Target, small ribosomal subunit protein uS19c: MTRSLKKNPFVANHLLRKIEKLNKKAEKEIIVTWSRASTIIPTMIGHTIAIHNGREHLPIYITDRMVGHKLGEFAPTLNFRGHAKNDNKSRR

Starting antibody Fv: VH: QVQLVQSGAEVKKPGSSVKVSCKASGYIFDIDFVSWVRQAPGQGLEYLGIILPITGKTNYNEKFKGRVTITADKSTSTAYMELSSLRSEDTAVYYCARDLPRLIPPEPPEQVWGQGTMVTVSS VL: DVVMTQSPLSLPVTLGQPASISCRSSQSEDPEYLSLFLYWFQQRPGQSPRRLIYKASERDSGVPDRFSGSGSGTDFTLKISRVEAEDVGVYYCMQISENGDTFGQGTKLEIK

Here is the predicted structure of the unmutated complex.
């Protein structure tokens, strides 16, 4: 999807450099980041980015439909208000 | 294995609404997009809209803006598509589709389609 | 709005011979990225659609290598190197854009 992006979407410099380096080498390795606020851009498609969710880095494969969303949307933070499990025992 | 099971066929009168469900069985993450597509008899595929269940964010085909509502219930792994103010030209098979979670690269993404739900609008 | 135009709309083919289906996008902005959002689907008679190709040229899991996709800019092609009986059906290209998904009209492939 060619989703309409604001001019100059935020992407952390470290992440940009890693993406560019890997794209030049045509190598696949998991990219680890704490930058939940970074916007997914087309050059990220096909990479796996491990995004911190407050406890661990959750590896997420980047697809075309994700472009324009923020990385943090795909690694939701754990529910600190008493853990969603309290109301959700039937889901086990 | 993962399957998408849609609700059964419906017969509706013009001006009414229909709500089609799409339940995932097996393993699934709330971060998978759910798209909805329809196909009128003898016609091609037509996009209705998409939802990201974890955020509830949606995108709709402008043609159906104001008539289509897509929602998701994460606790039951079920997405819903509701089409209001039905007309005879809304007679179609309605499909849901999901991209499955990517666990370990470099596996290509897997896509799954529901079996389709026939909605017939007649007076 | 994006329009996807397929050609031909009807494609009778002799068993074992190649087939080729073209698809053109009306999107003129940033055509260098279009291949990342370009898909091909197969719908066999009486079945749900099945994704064949993503990123214009990458085969989905389980898709035979006789299917190949190519193209750049706004022009894309699906080729079947040797048509088999199970290839009968309708083929759609599709582009994801900010306005959602846009399908081509479909190309009906049949054995003559």
């Amino acid at each position: 999807m060619t989703r309409s992006l604001k001019k100059n979407p935020f992407v952390a410099n470290h992440l940009l450099r890693k993406i560019e380096k890997l794209n030049k080498k045509a190598e696949k390795e998991i990219i680890v980041t704490w930058s939940r606020a970074s916007t997914i851009i087309p050059t990220m498609i096909g990479h796996t980015i491990a995004i911190h969710n407050g406890r661990e880095h959750l590896p997420i494969y980047i697809t075309d439909r994700m472009v324009g969303h923020k990385l943090g949307e795909f690694a939701p933070t754990l529910n600190f208000r008493g853990h969603a499990k309290n109301d959700n025992k039937s889901r086990r | 294995q993962v399957q998408l099971v849609q609700s059964g066929a419906e017969v509706k009168k013009p001006g009414s609404s229909v709500k089609v469900s799409c339940k995932a069985s097996g393993y699934i993450f709330d971060i998978d997009f759910v798209s909805w597509v329809r196909q009128a008899p003898g016609q091609g595929l037509e996009y209705l809209g998409i939802i990201l269940p974890i955020t509830g964010k949606t995108n709709y085909n402008e043609k159906f803006k104001g008539r289509v509502t897509i929602t998701a219930d994460k606790s039951t792994s079920t997405a819903y598509m509701e089409l209001s103010s039905l007309r005879s030209e809304d007679t179609a098979v309605y499909y849901c589709a999901r991209d499955l979670p990517r666990l370990i690269p470099p596996e290509p993404p897997e896509q799954v389609w529901g079996q389709g739900t026939m909605v017939t609008v007649s007076s | 709005d994006v329009v996807m135009t397929q050609s031909p709309l009807s494609l009778p083919v002799t068993l074992g011979q190649p087939a080729s289906i073209s698809c053109r996008s009306s999107q003129s902005e940033d055509p260098e990225y279009l291949s990342l959002f370009l898909y091909w689907f197969q719908q066999r008679p009486g079945q749900s659609p099945r994704r064949l190709i993503y990123k214009a040229s990458e085969r989905d899991s389980g898709v035979p290598d006789r299917f190949s996709g190519s193209g750049s800019g706004t022009d894309f092609t699906l080729k079947i190197s040797r048509v088999e009986a199970e290839d009968v059906g309708v083929y759609y290209c599709m582009q994801i854009s900010e306005n959602g998904d846009t399908f081509g009209q479909g190309t009906k492939l049949e054995i003559k």

The site centres on target Asp64, Arg65 and Met66. VH covers the side bearing Tyr61, His69, Glu73 and Phe74, while VL covers Pro42, Ile45 and the target's N-terminus. Numbering is sequential along each chain; binder residues are marked VH or VL, and unmarked residues are the target's. All structures and binding outcomes here are computed, not measured.

## Candidate 1

VL L36W, I96L and E98D replace a leucine against Pro42 and Ile45, an isoleucine against Met1 and Arg65, and a glutamate hydrogen-bonded to Ser4. Swapping them in is predicted to leave a weaker binder than the start. The variant cannot be placed reliably, so contacts offer no explanation, and the starting design stays.

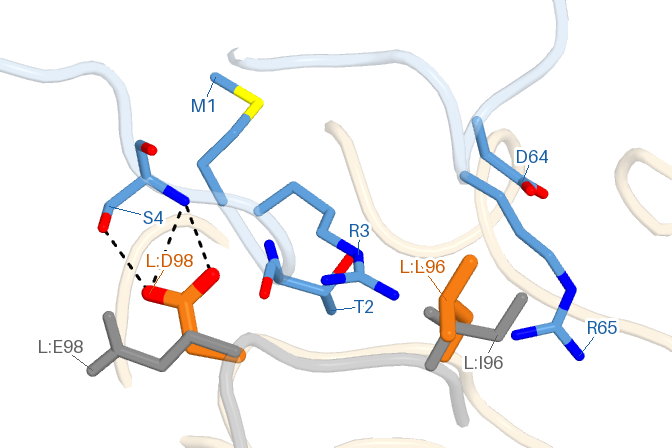
VL E98D and I96L near target Met1, Ser4 and Arg65, with old side chains gray, new ones orange and target residues blue. Dashes in these pictures mark polar contacts in a single prediction; a bond that most other predictions lack is treated as absent in the text.

## Candidate 2

VH I28T, F29S and L103R change residues with no stable hold on the target. For this variant, predicted binding improves greatly. VH Arg103, in CDR-H3, rests on Pro59 and hydrogen-bonds to the backbones of Pro59 and Phe74. Elsewhere, VH Lys57 gains His69 and VL Glu98 loses its bond to Ser4.

The long arginine, well suited to reaching backbone carbonyls, is the likeliest contributor because the other new residues stay off the target, although it is not tested alone. All three mutations are carried forward in the best design so far.

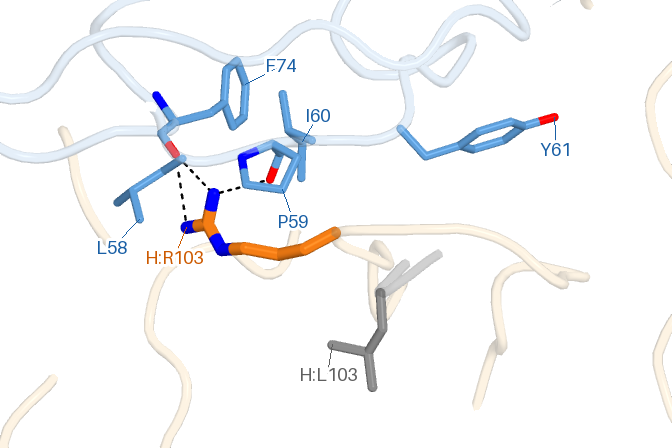
VH L103R beside target Pro59, Ile60 and Phe74.

## Candidate 3

VH K57R changes a lysine that touches His69 and pairs with Glu73. VH P109D replaces a proline on Tyr61 and Thr63, and VL I96A an isoleucine now on Asp64 and Arg65. Together they are a predicted setback for binding and are dropped. VH Arg57 keeps the salt bridge, but VH Asp109 only grazes its neighbours and VL Ala96 loses contact, which suggests that lost packing is the cost.

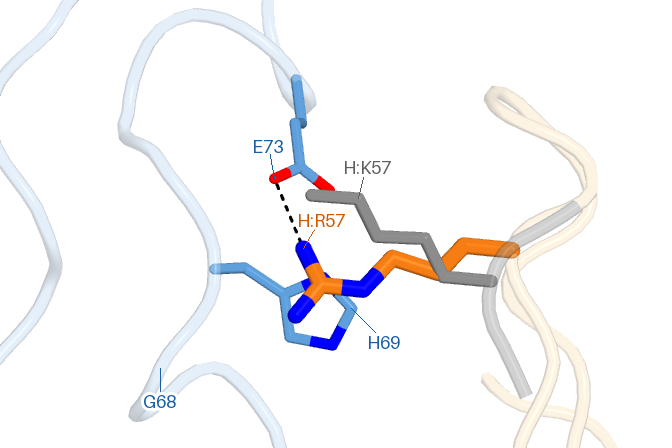
VH K57R beside target His69 and Glu73.

## Candidate 4

VH D99M removes a salt bridge to Arg65, VH E107R reverses a charge at the edge of Tyr61, and VL Y39I removes a hydrogen bond to Asp64. The predicted outcome is a large loss of affinity, and none is kept. No dependable pose emerges, though removing partners of both Asp64 and Arg65 is a plausible cause.

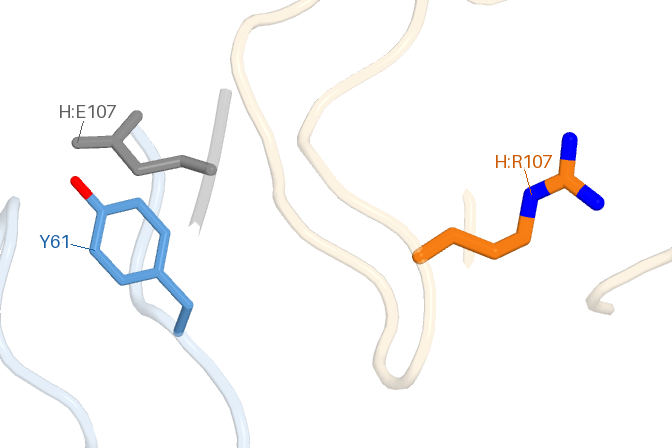
VH E107R near target Tyr61, with the variant laid onto the earlier design's pose.

## Candidate 5

VH P101V replaces a proline on Met66, VH R103L reverts the arginine bonded to Pro59 and Phe74, and VL I96L alters the contact with Asp64 and Arg65. These swaps are expected to leave a much weaker binder and are discarded. In a shifted pose, VH Val101 and VH Leu103 merely brush the target, while VL Leu96 keeps its partners. A leucine side chain cannot donate hydrogen bonds, so the reversion probably contributes.

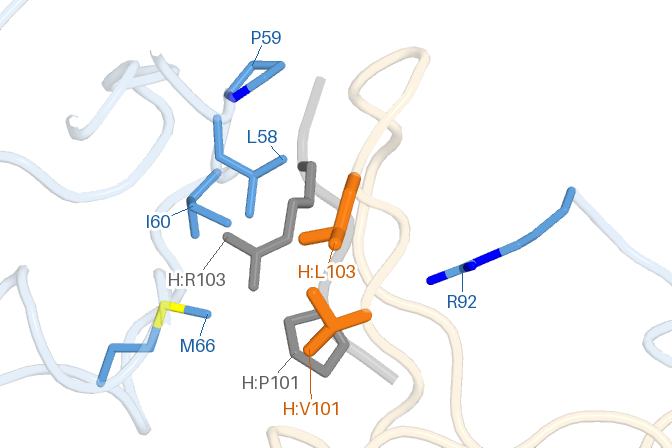
VH R103L and P101V near target Pro59 and Met66, with the old binder laid onto the new pose.

## Candidate 6

VH R103H replaces the same backbone-binding arginine, alongside VL I96L at Asp64 and Arg65 and VL E98D at a position now free of the target. Modelled binding deteriorates sharply, so the best design so far stands. VH His103 bonds to Pro59 and leans on Ile60, and both new VL residues bond to Arg3. Added contacts do not rescue the variant; histidine may lack the reach and charge that suit this spot.

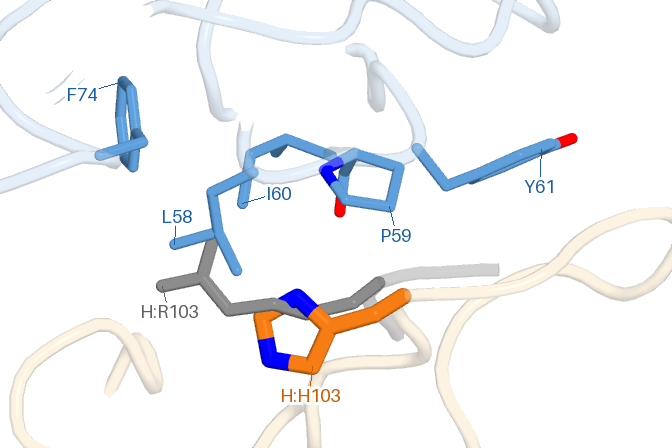
VH R103H beside target Pro59, Ile60 and Phe74.

## Candidate 7

VH F33G removes a ring lying against Arg65, Met66, His69 and Phe74, while VL L36Y enlarges a residue on Ile45. The pair is a large predicted setback and is not kept. VL Tyr36 spreads onto Pro42 and Thr43, but VH Gly33 has no lasting contact, the pose moves, and VH Asp99 loses Arg65. The gap left by the ring probably outweighs the new contacts.

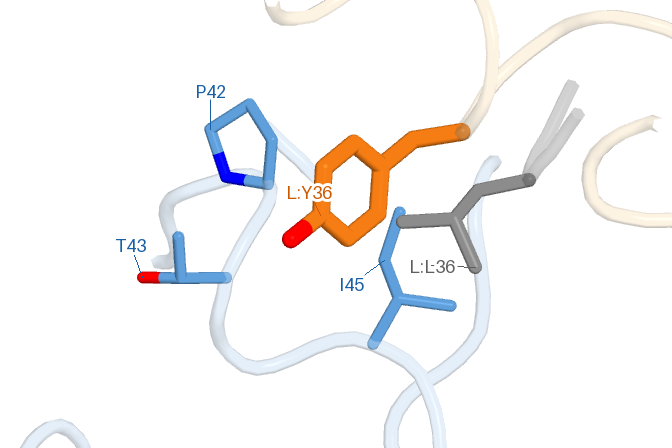
VL L36Y beside target Pro42, Thr43 and Ile45.

## Candidate 8

VH K57P replaces the lysine on His69 and Glu73, and VL Y39K the tyrosine bonded to Asp64. The predicted outcome is essentially no change in affinity, and neither is adopted. VH Pro57 keeps His69 but gives up the salt bridge, while VL Lys39 forms one with Asp64, close to the like charge of Arg65. Gains and losses may cancel.

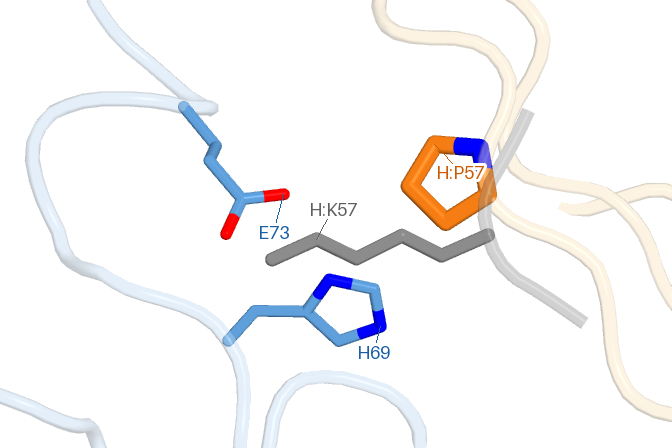
VH K57P beside target His69 and Glu73.

## Candidate 9

VH D99W and VL Y39V replace polar partners of Arg65 and Asp64. VL F37Y adds a hydroxyl to a ring touching Pro42, Ile45, Asp64 and Val67. Swapping these in is predicted to weaken the binder, so they are dropped. The pose shifts: VH Trp99 lies against Arg65 without balancing its charge, VL Val39 falls out of contact, and VL Tyr37 trades Pro42 and Val67 for Arg3. Lost polar pairing is again a likely factor.

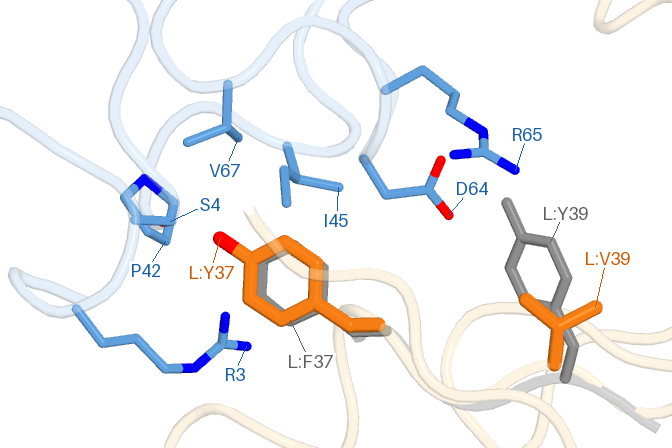
VL F37Y and Y39V near target Arg3, Ile45 and Asp64.

## Candidate 10

VH I104V shortens a residue on Pro59, and VL I96L moves a branch beside Asp64 and Arg65. For this variant, computed binding deteriorates, and neither mutation is kept. VH Val104 loses Pro59 and VL Leu96 retains only Asp64, although VH Pro105 gains Thr48. Even conservative changes seem able to loosen the fit.

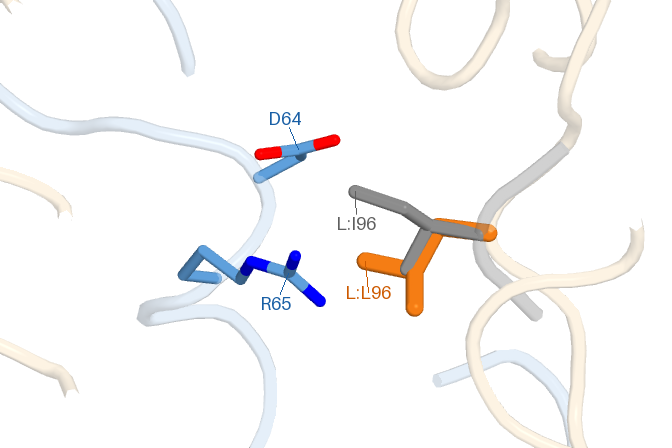
VL I96L beside target Asp64 and Arg65.

## Candidate 11

VH F33Q replaces the ring among Arg65, Met66, His69 and Phe74, and VH P105N changes a residue without a steady partner. Introduced together, they are a major setback for predicted binding and are discarded. VH Gln33 touches Arg65 and bonds to its backbone but leaves the rest of the patch, while VH Asn105 stays free. A hydrogen bond appears to be poor compensation for broad aromatic packing.

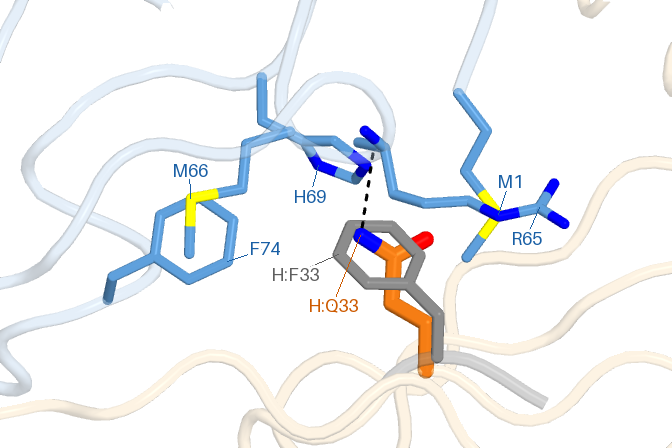
VH F33Q near target Arg65, Met66, His69 and Phe74.

## Candidate 12

VH R103Y replaces the arginine at Pro59 and Phe74, and VL E98T an unengaged glutamate. The prediction is a large loss of affinity, leaving the best design so far in place. VH Tyr103 rests on Ile60 without backbone bonds, and VL Thr98 skims Ser4. Bulk apparently cannot stand in for arginine's charged, hydrogen-donating tip.

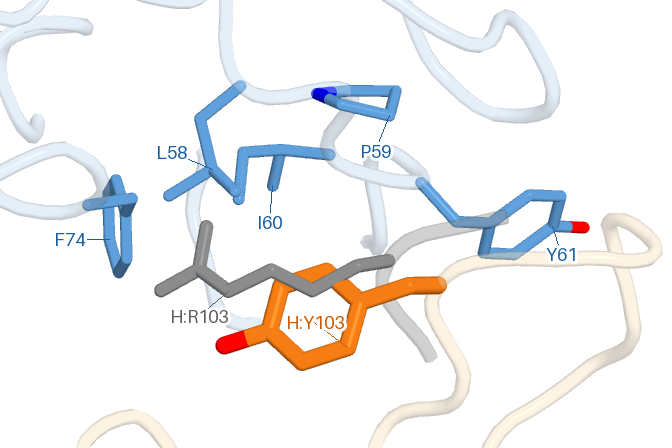
VH R103Y beside target Pro59, Ile60 and Phe74.

## Candidate 13

VH F33R and VL F37R put charges in place of the rings on the Met66 and Ile45 patches, while VH R103G removes the side chain bonded to Pro59 and Phe74. These swaps are expected to leave a far weaker binder and are dropped. The antibody docks differently, with VH Arg33 near Ala26 to Lys28 and VL Arg37 paired with Glu29. It has probably lost too much support to hold the original site.

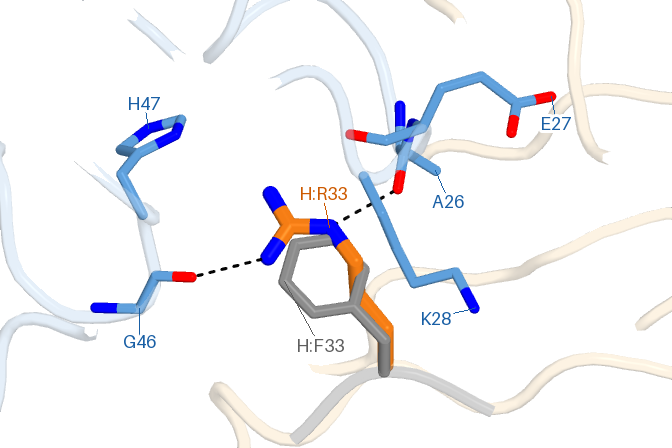
VH F33R near target Ala26, Glu27, Lys28 and Gly46, with the old binder laid onto the new pose.

## Candidate 14

VH I54N replaces an isoleucine on Pro76, VL F37W enlarges the ring by Ile45 and Val67, and VL D101E lengthens a partner of Arg65. Predicted binding deteriorates greatly, and none is kept. VH Asn54 bonds to the Glu73 backbone, VL Trp37 bonds to that of Asp64, and VL Glu101 keeps the salt bridge. Lost packing on Pro76 and Val67 may matter, but the contacts do not clearly explain so large a drop.

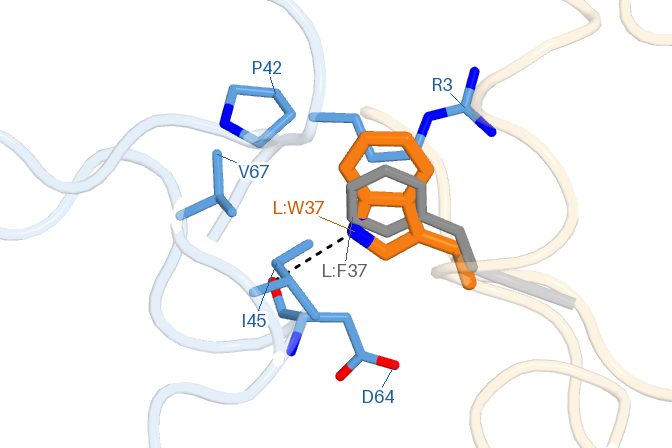
VL F37W among target Arg3, Pro42, Ile45, Asp64 and Val67.

## Candidate 15

VH R103V shortens the residue bonded to Pro59 and Phe74, and VL E98F puts a ring at a free position. The pair is a severe setback for modelled binding and is set aside. VL Phe98 finds Leu5, but VH Val103 hardly reaches Pro59 or Ile60, again pointing to the missing arginine.

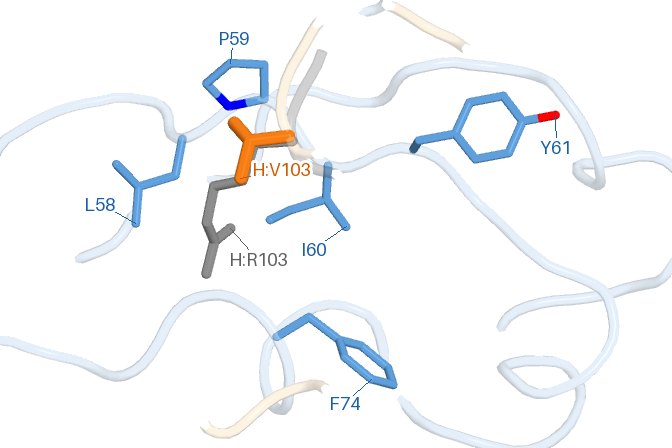
VH R103V beside target Pro59, Ile60 and Phe74.

## Candidate 16

VL Y33H changes a ring on Pro42 and Thr43, and VL F37R the ring on Pro42, Ile45, Asp64 and Val67. The predicted outcome is a loss of affinity, so neither is retained. The pose shifts, VL His33 disengages, and VL Arg37 touches Asp64 but sits near Arg3, while VL Lys55 approaches Lys28. Lost hydrophobic cover and repulsion between positive charges probably both contribute.

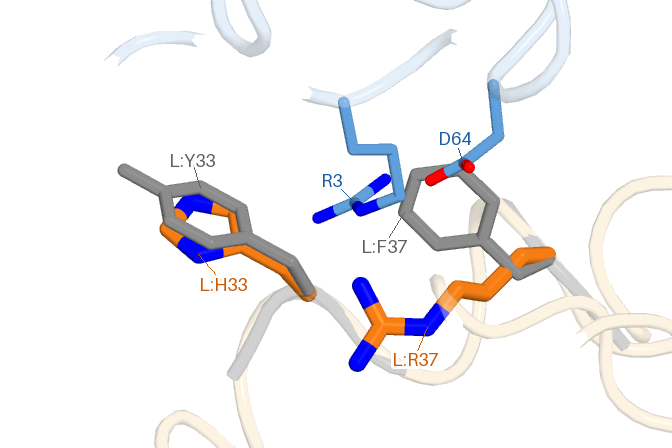
VL F37R and Y33H with target Arg3 and Asp64, the old binder laid onto the new pose.

## Candidate 17

VH R102P replaces a residue whose backbone bonds to that of Tyr61, and VL D30Y one with no stable contact. Swapping them in is predicted to give a stronger binder, and both are kept. VH Pro102 packs against Tyr61, while VL Tyr30 only grazes Leu5 and Lys6. In the shifted pose, VL Glu98 touches Met1 and pairs with Lys6, and VH Arg103 loses its bond to Phe74, which therefore seems dispensable. Proline may stiffen CDR-H3 in a useful shape, but the two mutations' effects cannot be separated.

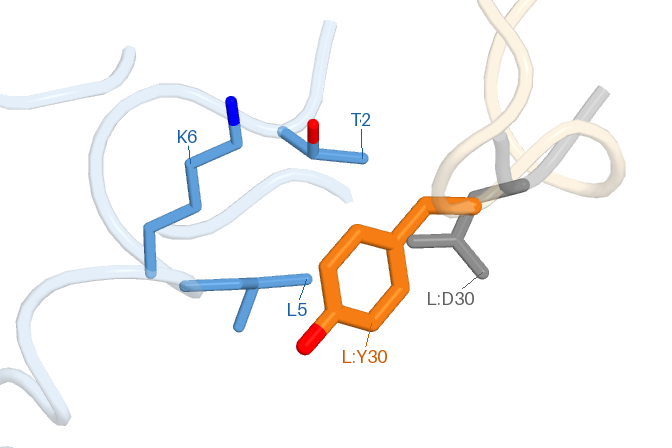
VL D30Y near target Thr2, Leu5 and Lys6.

## What the predictions favor

Candidate 17 is the overall best, with far better predicted binding than the start. It carries VH I28T, F29S, R102P and L103R, plus VL D30Y.

Final design: VH: QVQLVQSGAEVKKPGSSVKVSCKASGYTSDIDFVSWVRQAPGQGLEYLGIILPITGKTNYNEKFKGRVTITADKSTSTAYMELSSLRSEDTAVYYCARDLPPRIPPEPPEQVWGQGTMVTVSS VL: DVVMTQSPLSLPVTLGQPASISCRSSQSEYPEYLSLFLYWFQQRPGQSPRRLIYKASERDSGVPDRFSGSGSGTDFTLKISRVEAEDVGVYYCMQISENGDTFGQGTKLEIK

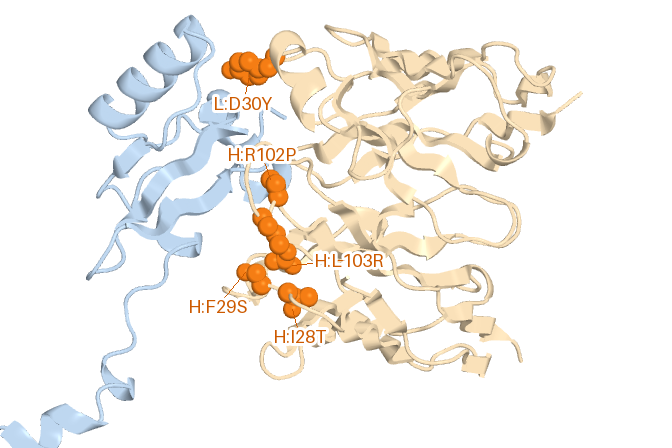
The final complex, with the target pale blue, the binder pale orange and side chains that differ from the start as orange spheres.

The predictions favor arginine at VH 103, against the target backbone near Pro59. Every candidate replacing it fares much worse, though each also carries other mutations. They also favor phenylalanine at VH 33 against Met66, His69 and Phe74, and the rings of VL Tyr33 and VL Phe37 over the patch around Pro42. VH Ile54 and VL Ile96 add aliphatic packing, and VH Pro102 on Tyr61 is favored together with VL Tyr30.

The target's charges are best met by complementary partners: VH Asp99 and VL Asp101 for Arg65, a hydrogen-bond donor at VL 39 for Asp64, and VL Glu29 and VL Glu98 for Lys6. The salt bridge from VH Lys57 to Glu73 looks more negotiable, at least with lysine at VL 39. The predictions argue against shrinking or charging the aromatic anchors, making the polar partners of Asp64 and Arg65 hydrophobic, and trading established packing for an extra hydrogen bond.